# Minibinder mutants against a bacterial Macro domain-containing protein

Target, a bacterial Macro domain-containing protein: MIELKQGDLLHSAAKALVNTVNCVGVMGRGIALQFRKAFPESFAAYKTLCERGGVKPGRMMVYDLGRLSNPRYVINFPTKRHWKDKSRMEDIEAGLTALVEEVRARNLRSIAIPPLGCGLGGLDWRDVRPRIEAAFRDLPALRVLLFEPVGVPPLSSGSSAILKRTLVVQTKENGR

Starting binder: DYEKYLKDPDLLLDKFEKYVESDKKKLDKFKKYMKKNSPKSRKEMKDWLQYALKENKGDLEKAFEEASDFVESFLSN

A model of the two together, with the target as the first chain:
Amino acid sequence: MIELKQGDLLHSAAKALVNTVNCVGVMGRGIALQFRKAFPESFAAYKTLCERGGVKPGRMMVYDLGRLSNPRYVINFPTKRHWKDKSRMEDIEAGLTALVEEVRARNLRSIAIPPLGCGLGGLDWRDVRPRIEAAFRDLPALRVLLFEPVGVPPLSSGSSAILKRTLVVQTKENGR
Amino acid sequence: DYEKYLKDPDLLLDKFEKYVESDKKKLDKFKKYMKKNSPKSRKEMKDWLQYALKENKGDLEKAFEEASDFVESFLSN
Repeated sequence: MIELKQGDLLHSAAKALVNTVNCVGVMGRGIALQFRKAFPESFAAYKTLCERGGVKPGRMMVYDLGRLSNPRYVINFPTKRHWKDKSRMEDIEAGLTALVEEVRARNLRSIAIPPLGCGLGGLDWRDVRPRIEAAFRDLPALRVLLFEPVGVPPLSSGSSAILKRTLVVQTKENGR
Repeated sequence: DYEKYLKDPDLLLDKFEKYVESDKKKLDKFKKYMKKNSPKSRKEMKDWLQYALKENKGDLEKAFEEASDFVESFLSN
């Protein structure tokens, strides 16, 4: 079951929290920075694996926090190859395949997922969201807390929000 | 006016150095980072500063906060 959420993924009650990472060992901005501050041991392991070339698109790096309470897992999902790169949809798709495999292998009952590759990563949430939803369609017993990008309106306001954003962008470009 | 910093990363780095001077903890970490492998560290810091400034659409304070976190990422165990 997929539940759309807004707010702070790090305060969700899910068993696994998905972090967005690059492949070069830096968690210096956004949600990745919040994960480094909250789970420094996961960051240390991620950085070490990056130094060995072990973090690649299409693979998850799962860190077991070793606790009985939620969250138990931090799942580091490569969404950029380098911190200066934009996200690629093929990397998100390959990563989602791998993420589903990790969920099945661990029999996870809940997972919190950020808006993979969206916003400053350059991918459009309207393109990414259906891919996430499709990846988890065959896992109805899994509770998926899908966190939306900042500024996306709640469930019932899709086309109106898109129009407002389009007009703002056009006005700024013309006002230059 | 952030375009001038995208064209002159040394100017941008100078401004970042002034920003970190007001916070002893940030200054100490920045000095440690810059000392380790000076030519490489200097280039990486300039590249990250320009990246962060572009990503934050010219917001210098937000870019400098992100640059401080970048330094911490390199100094973390």

All structures and binding effects below were computed rather than measured, and may be mistaken.

## Y51D+S73Y

Binder Y51, in helix 4, lay against target R29, W83 and K84, hydrogen bonding to R29 and the W83 backbone. Binder S73, in helix 5, hydrogen bonded to the backbone of target M27.

The double mutant ranked lower than the starting design, which remained the working design. It could not be placed reliably on the target. Aspartate removed a broad aromatic surface, while tyrosine put a large ring where a small side chain had approached the target backbone. Either could have been responsible.

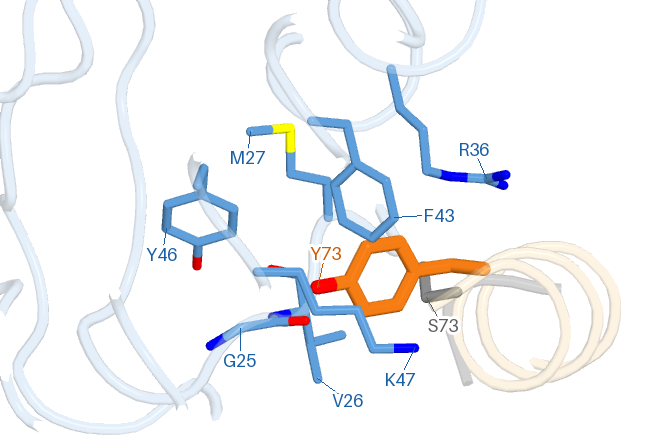
S73Y laid onto the earlier design's pose near target V26, M27 and R36, with the old side chain gray, the new one orange and target residues blue. These views use one predicted model apiece and draw its polar contacts as dashes; a bond that most other predictions lack is treated as absent in the text.

## E55Y

Binder E55, in helix 4, formed a salt bridge with target R29 and touched target L120.

Tyrosine here was predicted to be deleterious and was dropped. The model gave no dependable binding arrangement. Loss of the negative charge beside the arginine was a plausible cause.

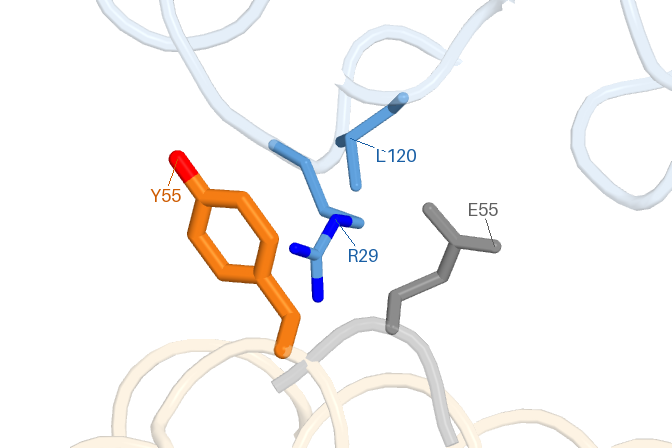
E55Y with target R29 and L120.

## W48F+N77V

Binder W48, in helix 4, rested on target V26, G28 and W83. N77, at the binder's C-terminus, only grazed target A44.

The pair was predicted to be neutral, so the working design stayed as it was. F48 kept the W83 contact and exchanged V26 and G28 for R29, while V77 brushed target A44 and K47. A smaller ring seemed sufficient at 48, although the two changes could have offset each other.

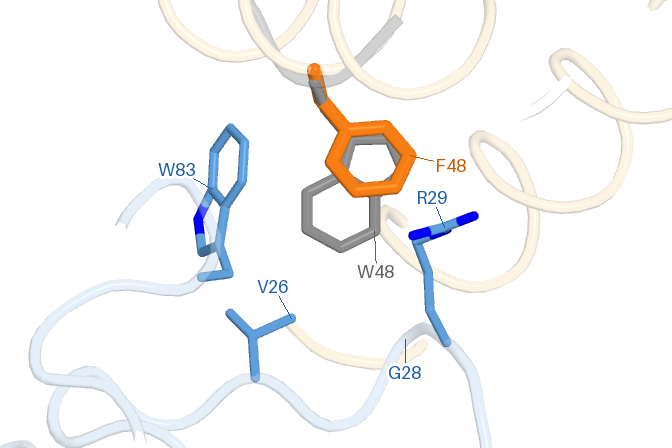
W48F with target V26, G28, R29 and W83.

## Y51F

This change removed the hydroxyl from binder Y51, the residue that hydrogen bonded to target R29 and the W83 backbone and lay against R29, W83 and K84.

The mutant ranked level with the working design and was not adopted. F51 lost both hydrogen bonds but kept all three packing partners, and binder W48 lost touch with target V26. The ring apparently mattered more than the hydroxyl.

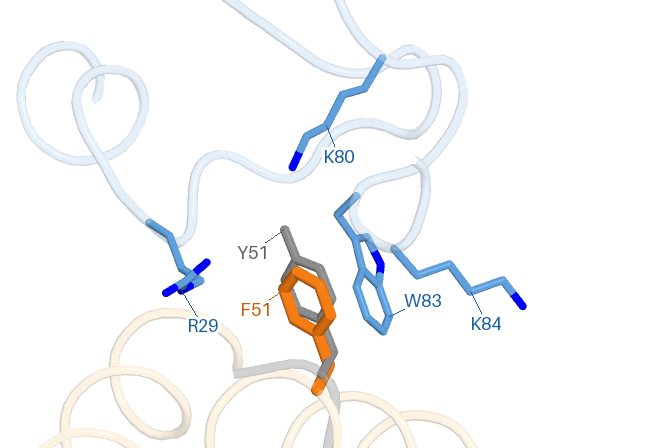
Y51F with target R29, K80, W83 and K84.

## F74Y

Binder F74, in helix 5, contacted target V26 and hydrogen bonded through its backbone to target K47.

Adding a hydroxyl left the ranking about the same, and phenylalanine was retained. The mutant's placement on the target was uncertain, however, so its contacts could not explain the result, and the evidence that tyrosine fitted here was weak.

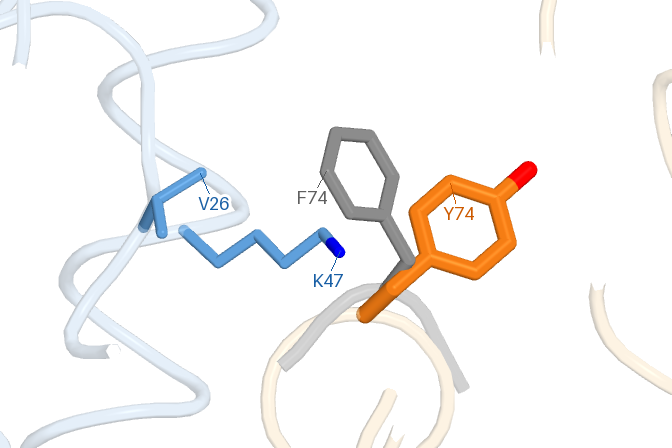
F74Y with target V26 and K47.

## E55P

Proline replaced binder E55, the helix 4 glutamate that paired with target R29 and touched target L120.

This mutant underperformed in silico and was set aside. No trustworthy complex emerged. Proline may have disturbed the helix, but it also shared with tyrosine the lack of a negative charge, so both results were consistent with a useful salt bridge to R29.

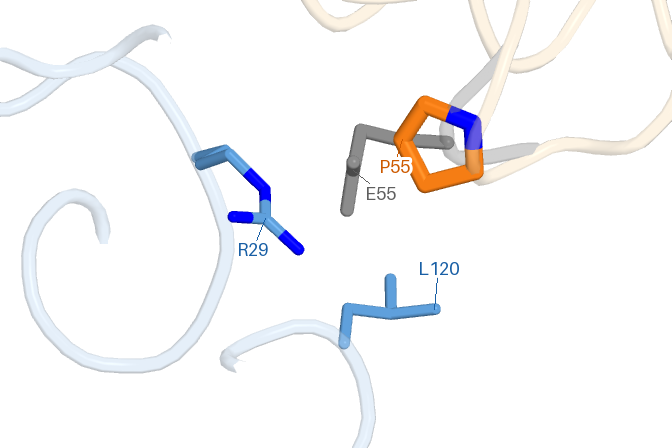
E55P laid onto the earlier design's pose, with target R29 and L120.

## D69E

Binder D69, in helix 5, touched target L33 and made a backbone hydrogen bond to target R36.

Glutamate was predicted to be beneficial, and the mutant became the working design. E69 kept both contacts, added packing against target G28 and formed salt bridges with target R36 and K37. The charge was unchanged, so the likely advantage was reach: one more methylene brought the carboxylate to two basic side chains on a target helix.

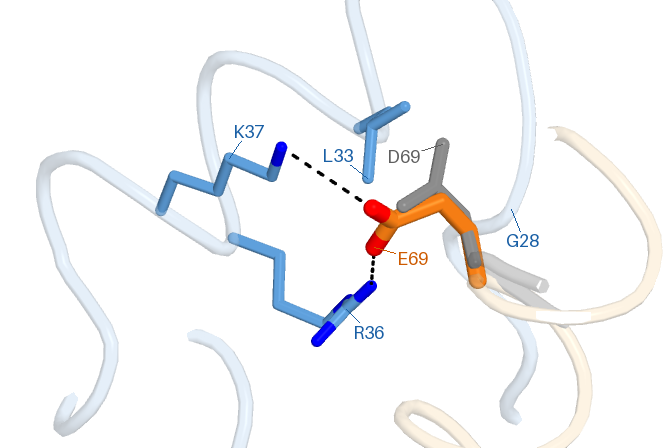
D69E with target G28, L33, R36 and K37.

## S76M

Binder S76, in the tail after helix 5, touched only target F43 in the working design.

With methionine there, the design ranked higher, and the change was carried forward. M76 lay against target R36 as well as F43 and made a backbone hydrogen bond to target K47. Binder E72 also gained packing on R36. The long, flexible side chain probably covered the phenyl ring and the arginine's aliphatic stem better than serine could.

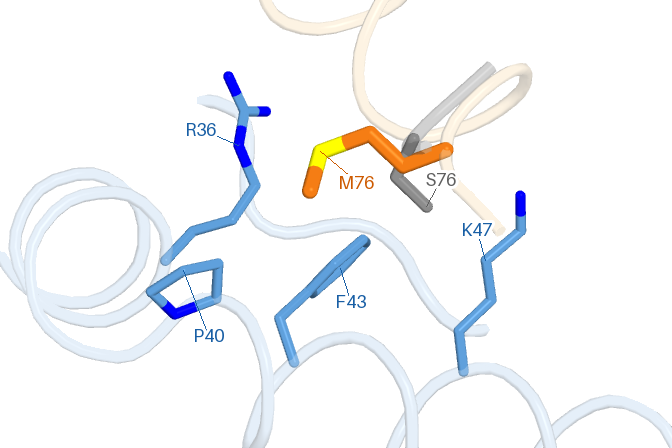
S76M with target R36, P40, F43 and K47.

## S73R+F74Y

Binder S73 now touched target V26 and hydrogen bonded to the M27 backbone, to R36 and, through its own backbone, to K47. Binder F74 also made a backbone hydrogen bond to target K47.

The combination ranked far lower and was discarded. Its position on the target could not be established. F74Y alone had been neutral in an earlier background, which cast suspicion on S73R without proving it responsible. Arginine would have added bulk and positive charge near target R36 and K47, and crowding would also fit the result for the mutant containing S73Y.

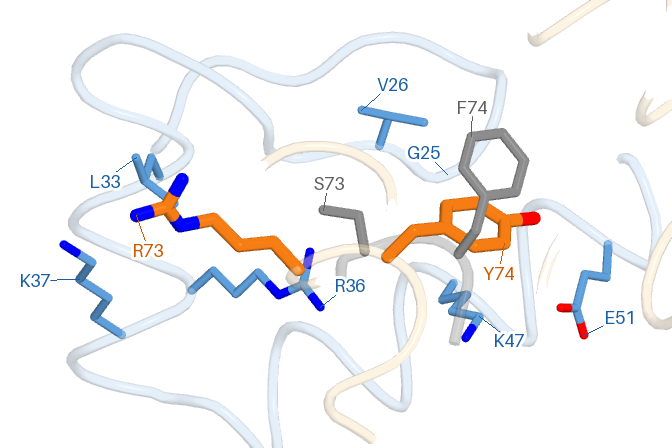
S73R+F74Y with target residues including V26, R36, K37 and K47.

## W48Y

In the working design, binder W48 spread across target V26, G28, R29 and W83.

The tyrosine mutant outperformed it in silico and took its place. Y48 contacted only R29 and W83, while binder E55 regained the salt bridge to R29 seen in the starting model. The smaller ring may have let the arginine settle against the glutamate. Phenylalanine had given the same ring contacts without a gain, though alongside N77V and in an earlier background, so size alone was not a secure explanation.

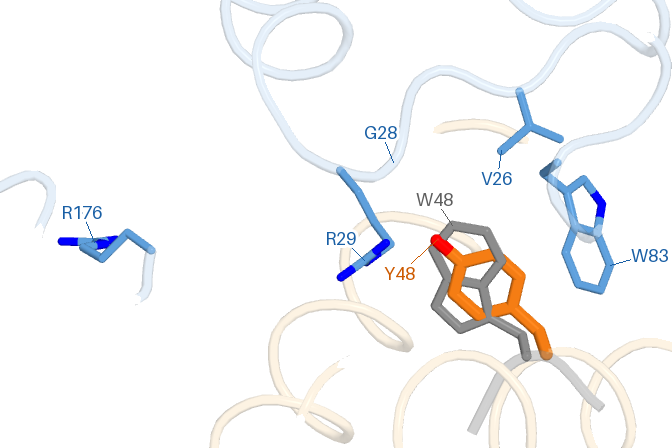
W48Y with target V26, G28, R29 and W83.

## Y51F+F74L

Binder Y51 lay against target R29, W83 and K84, with hydrogen bonds to R29, K80 and the W83 backbone. Binder F74 had only its backbone hydrogen bond to target K47.

Together the changes were predicted to be beneficial, and both entered the working design. F51 kept the packing and gave up the hydrogen bonds, while L74 preserved the backbone bond. No new contact accounted for the gain. Y51F had been neutral alone, but the background had since changed, so the credit could not be assigned to either substitution.

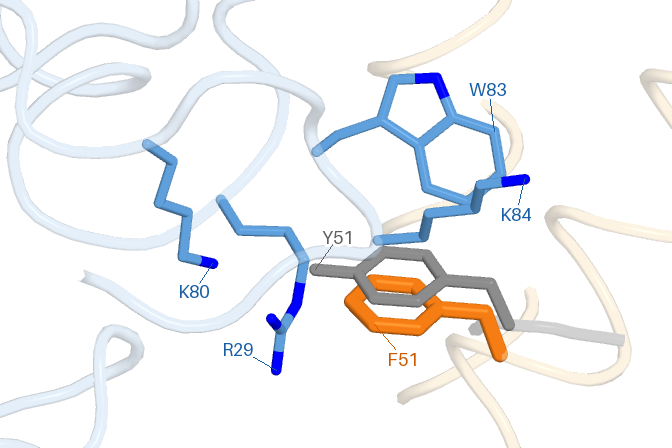
Y51F with target R29, K80, W83 and K84.

## R42K

Binder R42, in helix 4, had no persistent contact with the target.

Lysine was predicted to be neutral and was not kept. It made no lasting contact either, as might be expected for a charge-preserving swap away from the interface.

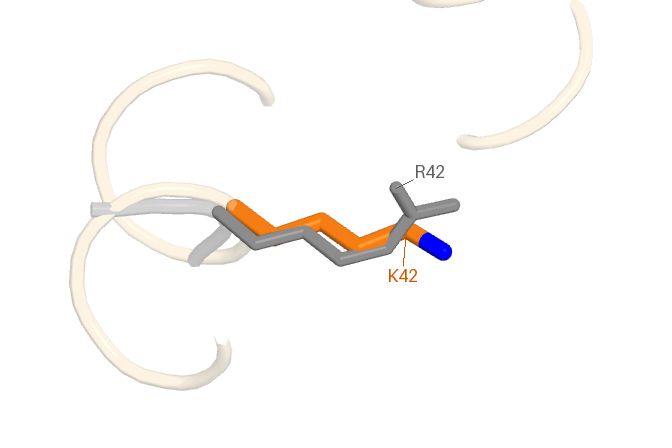
R42K, with no target residue close enough to be drawn.

## E21K+L75V

Binder E21, in helix 2, did not consistently touch the target, and binder L75, at the end of helix 5, only skimmed target K47.

This mutant ranked higher and became the working design. K21 also lacked a stable contact, and V75 still only skimmed K47, but a backbone hydrogen bond from binder S73 to K47 reappeared. A small adjustment of the helix end was one possibility. The contacts otherwise explained little, and neither change was tested alone.

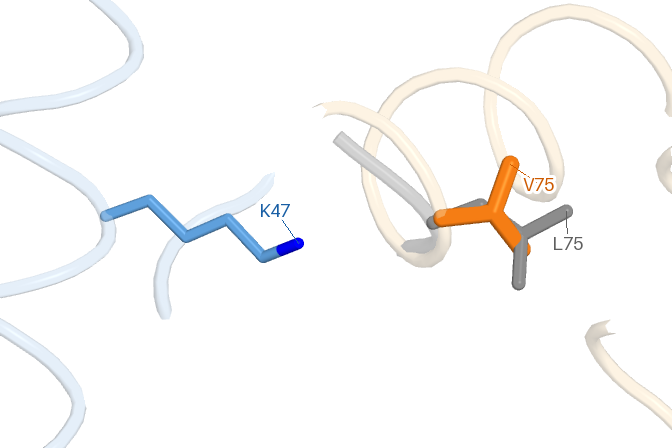
L75V with target K47.

## E69P

Binder E69 packed against target G28 and L33, made a backbone hydrogen bond to R36 and formed salt bridges with R36 and K37.

Proline was predicted to be strongly deleterious, and glutamate stayed. The model found no convincing way to seat the mutant. The change removed the carboxylate and probably distorted helix 5, which carried much of the interface.

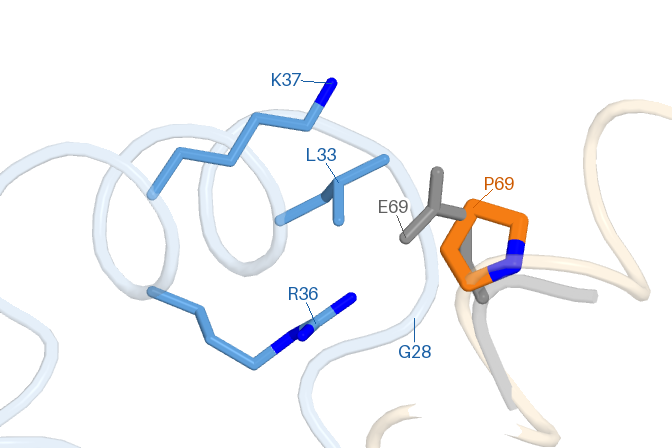
E69P with target G28, L33, R36 and K37.

## E66N+M76V

Binder E66, in helix 5, packed against target R29 and formed a salt bridge with it. Binder M76 covered target R36, P40 and F43, with a backbone hydrogen bond to K47.

The mutant underperformed in silico, leaving the working design unchanged. N66 still touched R29 but lost the salt bridge, and V76 reached only F43. Binder K36 also came close to target K47, a potentially repulsive pairing. Any of these effects could have contributed.

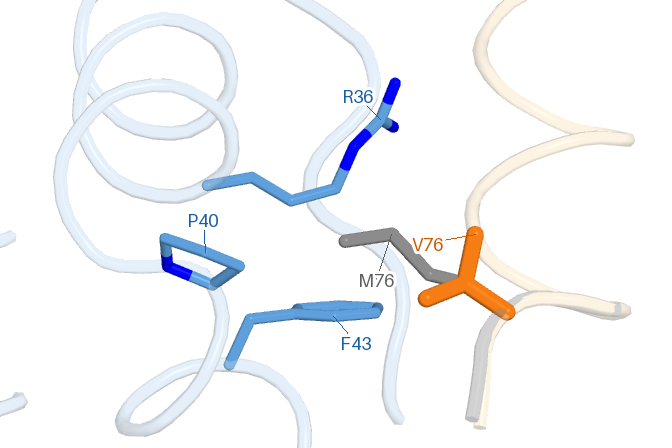
M76V with target R36, P40 and F43.

## The resulting design

The best design carried E21K+W48Y+Y51F+D69E+F74L+L75V+S76M. It ranked far higher than the starting binder, and its interface was predicted with confidence.

Final binder: DYEKYLKDPDLLLDKFEKYVKSDKKKLDKFKKYMKKNSPKSRKEMKDYLQFALKENKGDLEKAFEEASEFVESLVMN

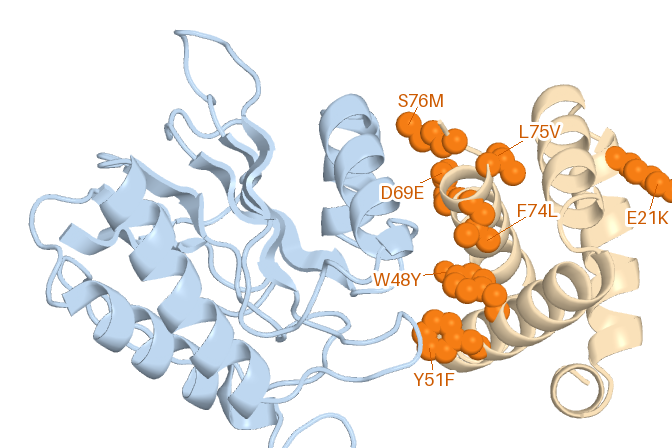
The whole final complex, with the target pale blue, the binder pale orange and side chains that differ from the start shown as orange spheres.

## What the predictions favored for this target

The predictions favored aromatic rings at binder positions 48, 51 and 70 around target W83, with acidic residues meeting the nearby basic side chains. Tyrosine was preferred to tryptophan at 48, and phenylalanine sufficed at 51. F70, which also contacted target V26, was never varied. In the final model, binder E55 and E66 both paired with target R29, and E55 also reached target K86. Position 69 favored glutamate, long enough to engage target R36 and K37, and binder E72 packed against R36.

Toward the binder's C-terminus, the models favored a small serine at 73 against the target M27 backbone and a long hydrophobic methionine at 76 across target R36, P40 and F43. The backbone of binder residues 73, 74 and 76 hydrogen bonded to target K47, and position 74 did not need a ring.

The predictions argued against proline at 55 or 69 and against losing the charge at 55. Bulky residues at 73, aspartate at 51, asparagine at 66 and valine at 76 also looked unfavorable, though each was seen only in a double mutant.